The binder covered a surface of regulator of G-protein signalling 3 (isoform 1) formed by a loop, two strands and the face of a neighbouring helix. It was a 125-residue nanobody that met this surface mainly through CDR3, with further contacts from CDR1 and CDR2.

Target sequence: SMRYRQITIPRGKDGFGFTICCDSPVRVQAVDSGGPAERAGLQQLDTVLQLNERPVEHWKCVELAHEIRSCPSEIILLVWRMVPQVKPGPD

Starting nanobody: QVQLQESGGGLVQPGGSLRLSCAASGFTISDFATGWFRQAPGKEREFVAASSSNGGSTNYADSVKGRFTISTDNAKNTVYLQMNSLNSGDTAVYYCAAALSFSFRIDVEEYYNYWGQGTQVTVSS

This is the structural model for those sequences.
Amino acid sequence: SMRYRQITIPRGKDGFGFTICCDSPVRVQAVDSGGPAERAGLQQLDTVLQLNERPVEHWKCVELAHEIRSCPSEIILLVWRMVPQVKPGPD
Amino acid sequence: QVQLQESGGGLVQPGGSLRLSCAASGFTISDFATGWFRQAPGKEREFVAASSSNGGSTNYADSVKGRFTISTDNAKNTVYLQMNSLNSGDTAVYYCAAALSFSFRIDVEEYYNYWGQGTQVTVSS
Repeated sequence: SMRYRQITIPRGKDGFGFTICCDSPVRVQAVDSGGPAERAGLQQLDTVLQLNERPVEHWKCVELAHEIRSCPSEIILLVWRMVPQVKPGPD
Repeated sequence: QVQLQESGGGLVQPGGSLRLSCAASGFTISDFATGWFRQAPGKEREFVAASSSNGGSTNYADSVKGRFTISTDNAKNTVYLQMNSLNSGDTAVYYCAAALSFSFRIDVEEYYNYWGQGTQVTVSS
């Protein structure tokens, strides 16, 4: 299964609709039900690797937050996602 | 390192007022959504008030609306909760919290990753 996802999130009336935590790299803490991030496919625990095609995995979390807030219409995130295995493959 | 420290709690008579303060260190408060939660004895912690980053919107629990006001002094890097018309139902430990959020829905406890240690407010007749 795919481990990396590119997710384009439009800015809605109430923002992009997600919350990050200051892990290194930054990780998605929460995604608003019914919000722009959820509709775009962002998921809790996604690790943020790029913002608008710029590598951000070593950025401080507040710097990333400031840059996200400055984007007027949409953001493009490259995230790393651990895909849970429903059952292990054959040994 | 991000730290939050509450102060201003204490004993107050019904109908009285208190202002709680939450001093932030290790970050600039305007970059974060900030909120106040409270926990009364024997009850789960509940939402009180929150402000989006840069103060774009505020939310209040129905039980405090019109009586409590959340505000921020960016020069002092401090969040306040002005509590007026206090009653016995307001007795609780009050916690300040912060989150890096790009959402209006900042009334959910699980969104907050930074918490103070709490300050006791007691309203007694």

Residues are numbered sequentially along each chain, not by an antibody scheme. The site comprised the target's K13–F16 loop, the G17–C21 and Q29–V31 strands with the adjoining C22, D32 and S33, and the helix from C61 to R69. All structures were computed, and every effect on binding was judged from a modelled interface rather than measured. Each step edited the best design so far, called the reference.

## Step 1: F32M/S101I

The F32M/S101I variant's predicted grip on the target was far looser than the starting design's. In CDR1, F32 had packed on target V62, whereas methionine only grazed target C22. In CDR3, isoleucine still lay against target T19 but lacked the hydroxyl for serine's hydrogen bond. Binder R105 also lost its bond to the target S33 backbone. Neither edit could be blamed alone.

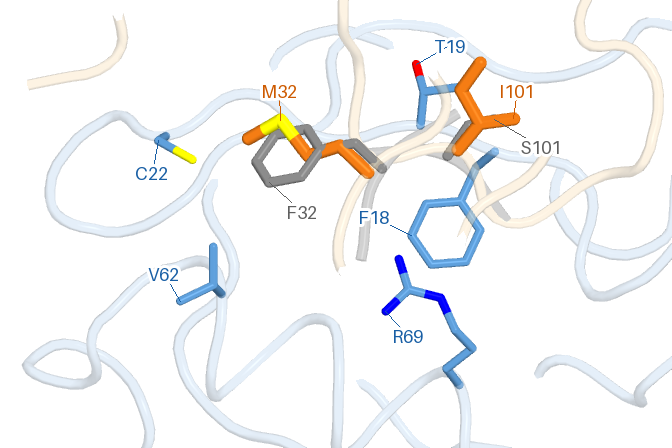
F32M/S101I near target T19, C22 and V62, with old side chains gray, new ones orange and target residues blue. Each close-up shows one of several predicted models, with close polar atoms joined by dashes; the text goes by what most predictions agree on, which may be fewer bonds.

## Step 2: S103T

The computed outcome of S103T for target engagement was a large loss. In CDR3, S103 had packed on target G17 and hydrogen-bonded to target D32. Threonine retains the hydroxyl and adds a methyl group, but the variant could not be placed reliably on the target, so no contacts were available to explain the result.

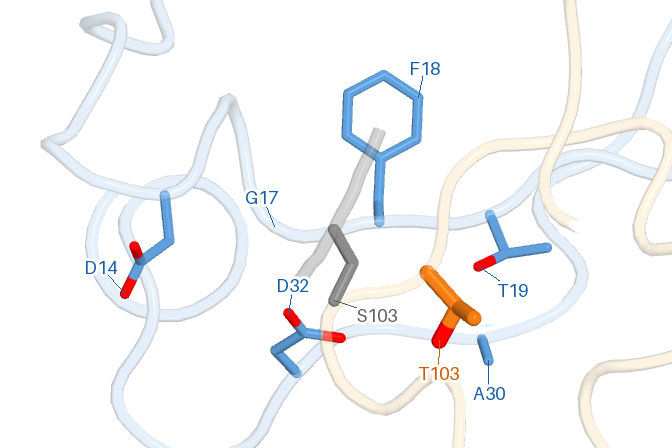
S103T laid onto the earlier design's pose, near target G17 and D32.

## Step 3: F104K

Modelling placed F104K above the reference, and it became the new one. Both residues at this CDR3 position packed on target D14 and formed a backbone-to-backbone hydrogen bond with it. A positive charge may suit an acidic neighbour better than a phenyl ring does, but no salt bridge appeared, and the contacts alone did not explain the gain.

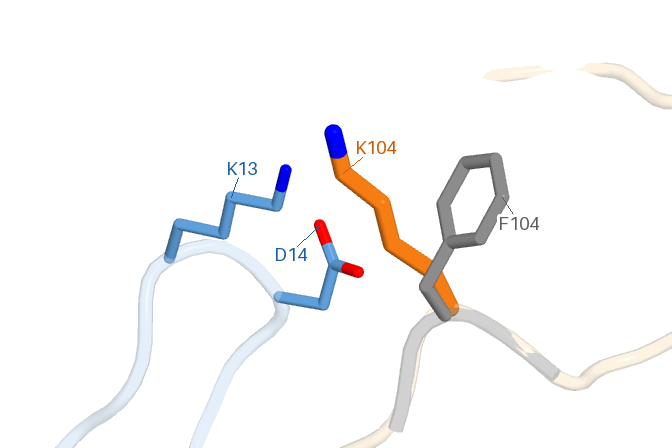
F104K beside target K13 and D14.

## Step 4: L100F/S101R

The predicted grip of L100F/S101R was about as tight as before, and the pair was not kept. Phenylalanine preserved leucine's backbone bond to target I20 and its packing on I20, C61 and A65, while also reaching C22 and V62. Arginine kept a hydrogen bond to target T19 and added a salt bridge to D32. Binder Y111 gained a backbone bond to T19, but binder F32, S103 and R105 lost their packing on V62, G17 and D32, respectively. Gains and losses may have cancelled.

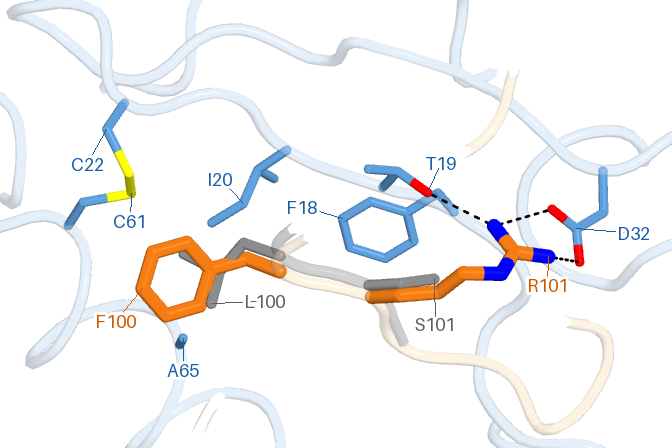
L100F/S101R among target T19, I20, D32, C61 and A65.

## Step 5: R105I/Y111A

For R105I/Y111A, predicted engagement was essentially unchanged, and the reference stood. In CDR3, R105 had packed on target D32, while Y111 had packed on T19, A30 and D32 and hydrogen-bonded to D32. Isoleucine made no stable contact, and alanine only brushed the target. Binder S101 traded its bond to target T19 for a backbone bond to R69. Both long side chains appeared dispensable.

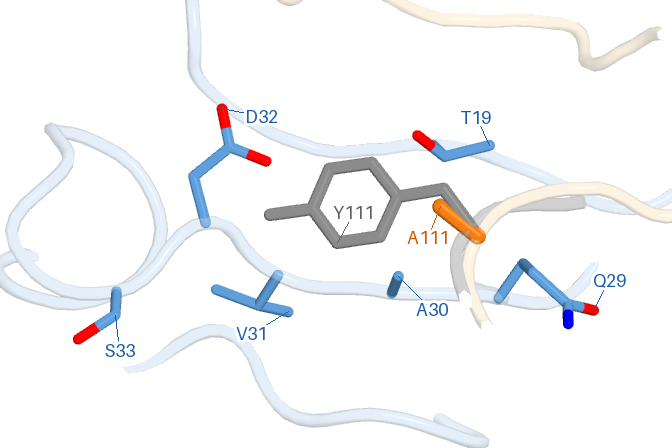
Y111A near target T19, A30 and D32.

## Step 6: S53Y/S103T

S53Y/S103T was computed to lie above the reference, and both edits were carried forward. In CDR2, serine's hydrogen bond to target R69 gave way to tyrosine packing, a common arrangement between an aromatic ring and arginine. T103 reproduced serine's contacts with target G17 and D32. Binder S101 again exchanged T19 for R69, and Y111 gained a backbone bond to T19.

The gain could not be assigned to either edit. Given step 2, the effect of threonine apparently depended on its background, which now included Y53 and K104.

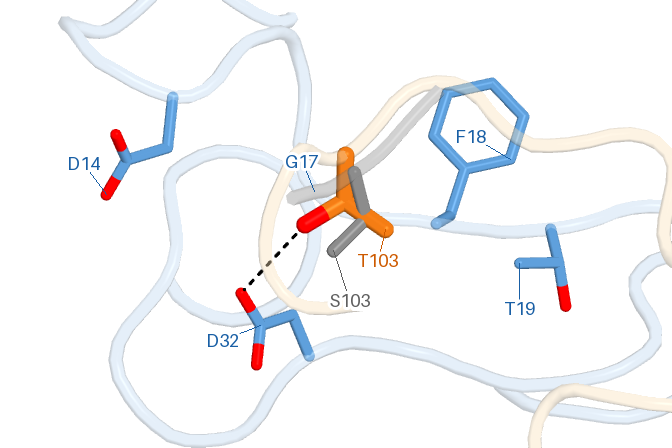
S103T near target G17 and D32.

## Step 7: Y53D

The Y53D variant's modelled grip was neither tighter nor looser, so tyrosine stayed. Aspartate still packed on target R69 and added a salt bridge to it. Charge pairing may have made up for the missing ring without surpassing it.

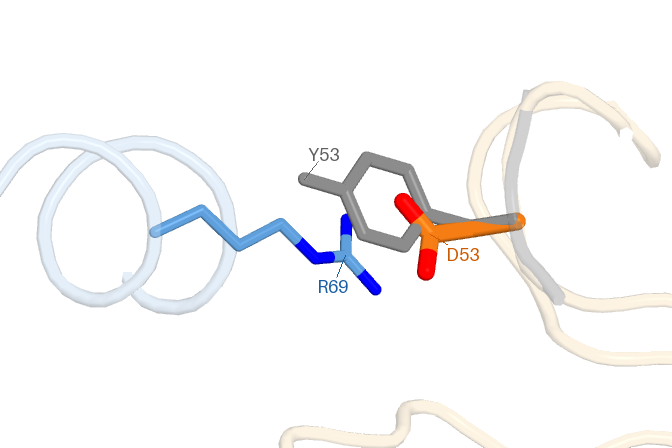
Y53D beside target R69.

## Step 8: L100I

L100I brought no change in predicted engagement and was not adopted. Isoleucine, which branches closer to the backbone, kept the backbone bond to target I20 and the packing on I20 and A65 but no longer reached C61. That contact seemed to matter little.

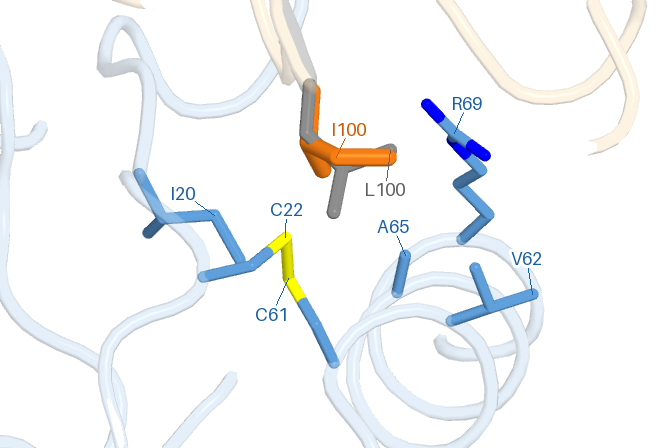
L100I near target I20, C61 and A65.

## Step 9: F102I/Y114F

The calculation put F102I/Y114F far below the reference. In CDR3, F102 had occupied a largely hydrophobic pocket lined by target F16, F18, I20, A65, I68 and R69. Isoleucine kept the backbone bonds to F16, G17 and F18 but lost the packing on I20 and R69. F114 packed on target C22, which tyrosine had only grazed. Binder L100 gained contact with V62, and Y111 lost its backbone bond to T19. An underfilled pocket was a plausible cause, although neither edit was tested alone.

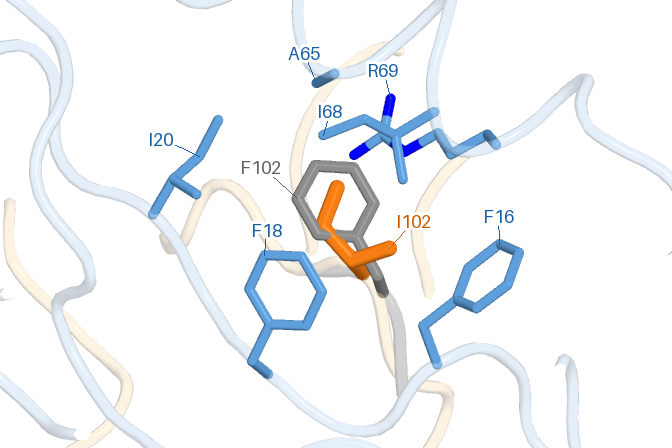
F102I among target F16, F18, I20, A65, I68 and R69.

## Step 10: Y53F

The expected grip of Y53F matched that of the reference, which was retained. Phenylalanine packed on target R69 as tyrosine had, suggesting that the hydroxyl contributed little.

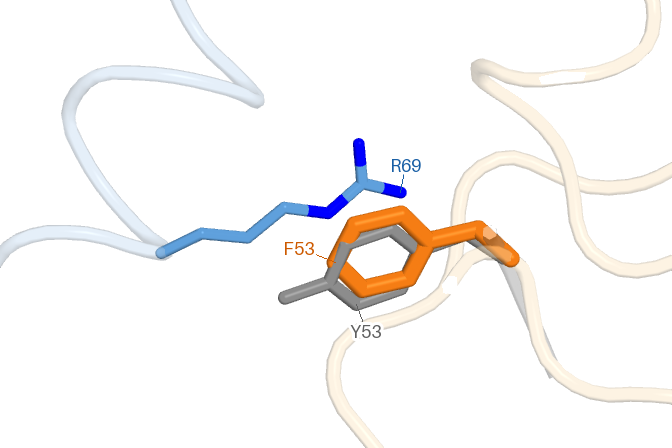
Y53F beside target R69.

## Step 11: N113M

The predicted outcome of N113M was improved engagement, and the variant became the reference. Asparagine, late in CDR3, had packed on target C21 and Q29, whereas methionine packed on C21 and C22. Its flexible, nonpolar side chain probably suited the two cysteines better than a polar amide did.

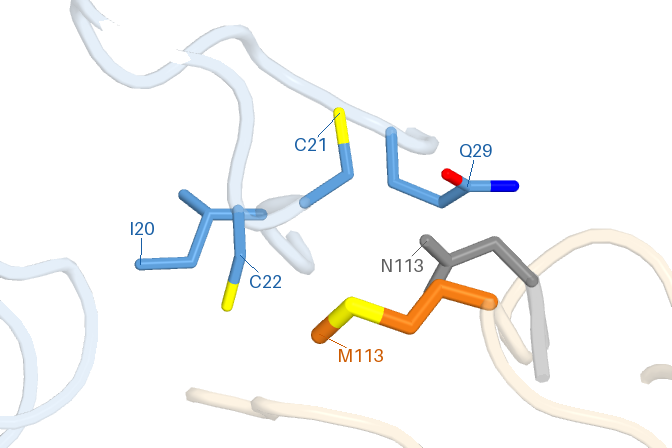
N113M near target C21, C22 and Q29.

## Step 12: Y111A

Y111A on its own was modelled as level with the reference and was not kept. Alanine gave up tyrosine's packing on target T19, A30 and D32 and its hydrogen bond to D32, leaving only the backbone bond to T19. As in step 5, the side chain seemed to add little despite its reach.

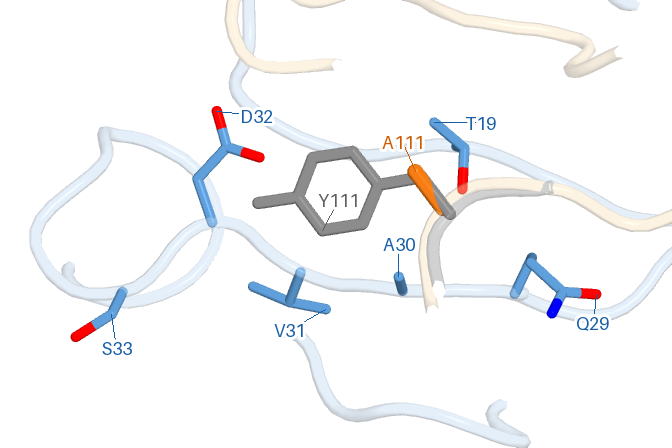
Y111A near target T19, A30 and D32.

## Step 13: Y111V

With Y111V, the computed grip was about the same, and tyrosine remained. Valine held the backbone bond to target T19 and packed on that residue, but did not extend to A30 or D32. A small branched side chain thus did no better than alanine.

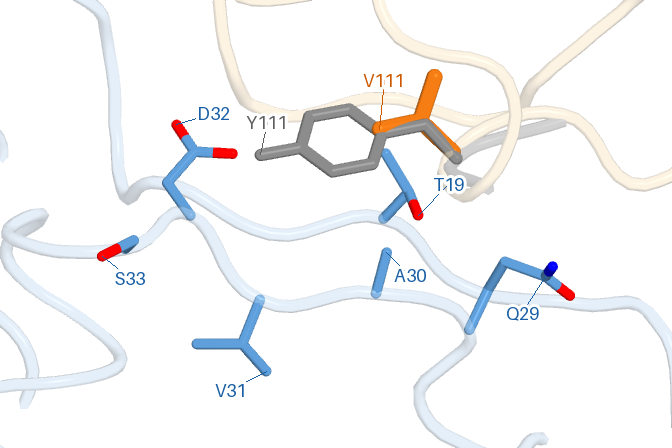
Y111V near target T19, A30 and D32.

## Step 14: K104R

K104R left predicted engagement unchanged, so lysine was retained. Arginine made the same backbone bond and packing contact with target D14. The equivalence was consistent with a preference for positive charge here, although removal of the phenylalanine could also have explained step 3.

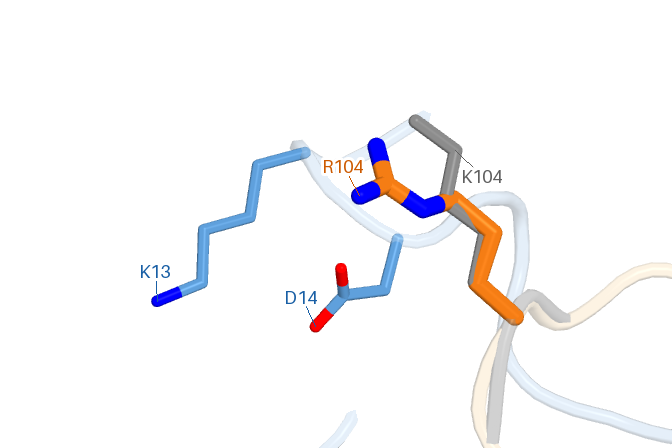
K104R beside target K13 and D14.

## Step 15: L100M

Modelling ranked L100M alongside the reference, which stayed in place. Methionine preserved leucine's contacts with target I20, C61 and A65 and reached V62, while binder F32 lost its packing there. As in step 4, a longer residue at position 100 appeared to take over a contact from CDR1.

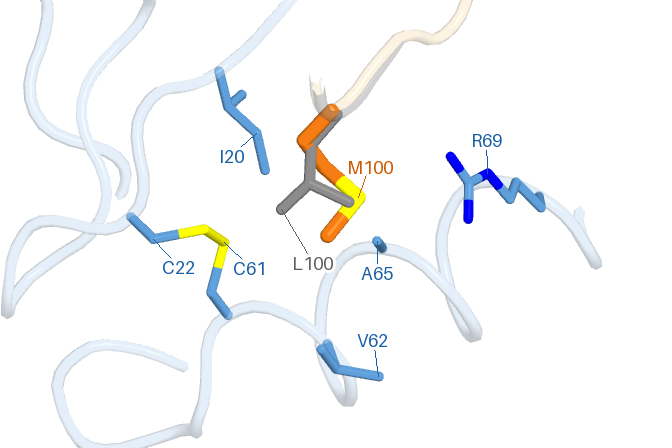
L100M near target I20, C61, V62 and A65.

## Step 16: S101D/Y111N

The predicted grip of S101D/Y111N was no different from before, and neither edit was kept. S101 now made only glancing contact with target F18, T19 and R69, whereas aspartate formed a salt bridge and a backbone bond with R69. N111 retained the packing and backbone bond at target T19 and added a hydrogen bond there, but gave up A30 and D32. The new polar contacts brought no net benefit, perhaps because water competes for such groups.

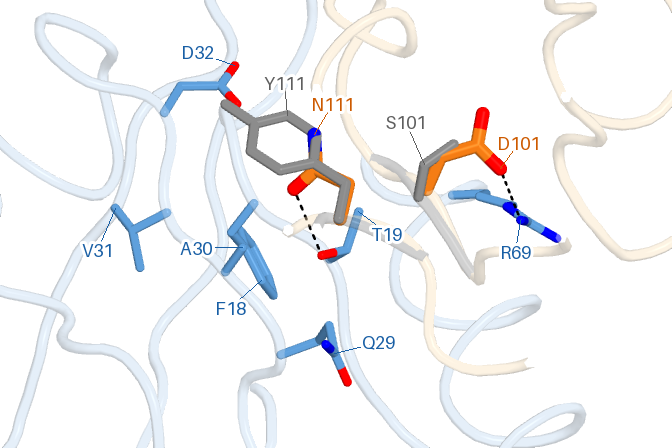
S101D/Y111N near target T19, A30, D32 and R69.

## Step 17: S101A

The computed effect of S101A on engagement was neutral, and serine stayed. Alanine skimmed target F18, T19 and R69 just as serine had. The hydroxyl, no longer bonded to T19 in the reference, appeared unnecessary.

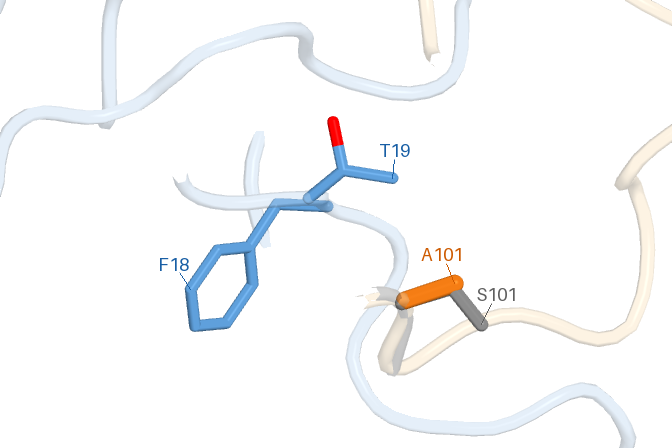
S101A near target F18 and T19.

## Step 18: F32L

The prediction placed F32L below the reference, and it was discarded. Leucine lost phenylalanine's packing on target V62 and found no lasting replacement, while binder L100 lost contact with target A65. The ring may have helped seat the binder against the helix, which would also fit the loss seen with methionine in step 1.

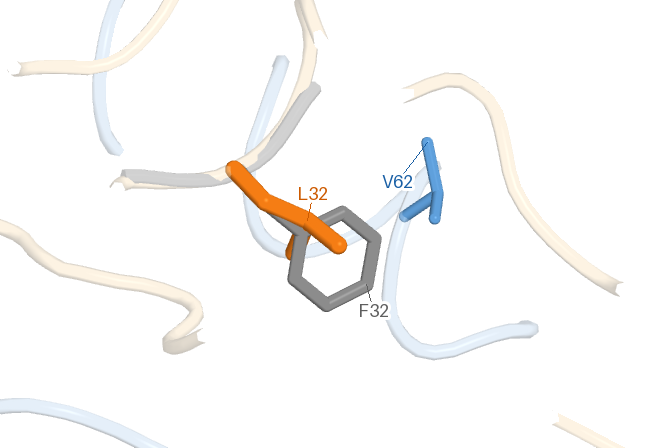
F32L near target V62.

## Step 19: Y111F

The Y111F variant's modelled grip was as tight as before, and the reference was unchanged. Phenylalanine kept the backbone bond to target T19 and the packing on T19, A30 and D32, but could not hydrogen-bond to D32. Binder R105 formed a salt bridge with D32, and T103 stopped packing on it. The hydroxyl appeared as dispensable as the ring.

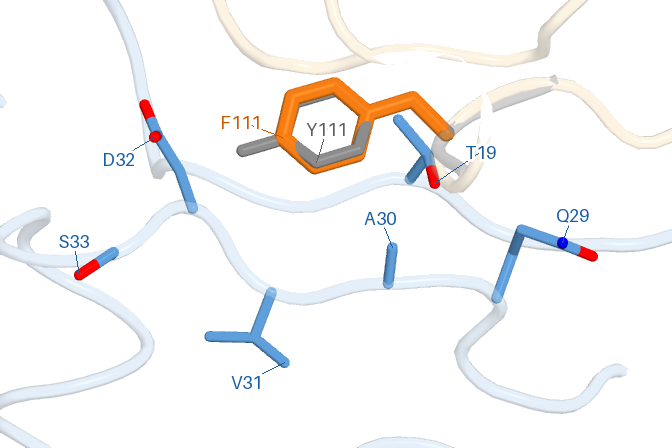
Y111F near target T19, A30 and D32.

## The final design

The best design overall was the reference from step 11, carrying S53Y/S103T/F104K/N113M. Its interface was modelled with confidence, and its predicted binding was far better than that of the starting design.

Final nanobody: QVQLQESGGGLVQPGGSLRLSCAASGFTISDFATGWFRQAPGKEREFVAASSYNGGSTNYADSVKGRFTISTDNAKNTVYLQMNSLNSGDTAVYYCAAALSFTKRIDVEEYYMYWGQGTQVTVSS

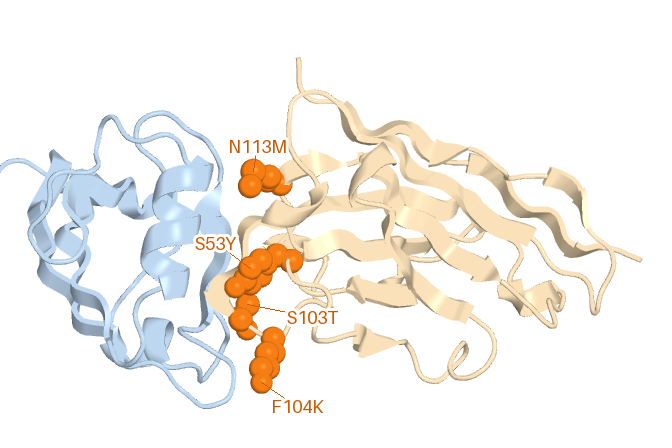
The final complex, with the target pale blue, the binder pale orange and side chains that differ from the start shown as orange spheres.

## What the predictions favor

The predictions favored a CDR3 whose backbone paired with the target's loop and strand, with binder positions 100, 102 and 104 bonding to I20, F16–F18 and D14, respectively. Phenylalanine at 102 filled the pocket between strand and helix. Position 100 accepted leucine, isoleucine or methionine, and phenylalanine within a pair of edits.

Around this core, the models preferred lysine or arginine at binder 104 beside target D14, methionine at 113 against target C21 and C22, and phenylalanine at 32 against target V62. Tyrosine, phenylalanine and aspartate served equally at binder 53, facing target R69. A small hydroxyl-bearing residue at 103 bonded to target D32, but threonine succeeded only alongside Y53 and K104. Binder positions 101 and 111 were broadly tolerant, as was 105 in its one paired test, and extra salt bridges to D32 or R69 brought no predicted gain.

The predictions argued against replacing the ring at binder 32 with an aliphatic side chain, against introducing T103 alone into the starting design and, on the evidence of one paired edit, against shrinking F102.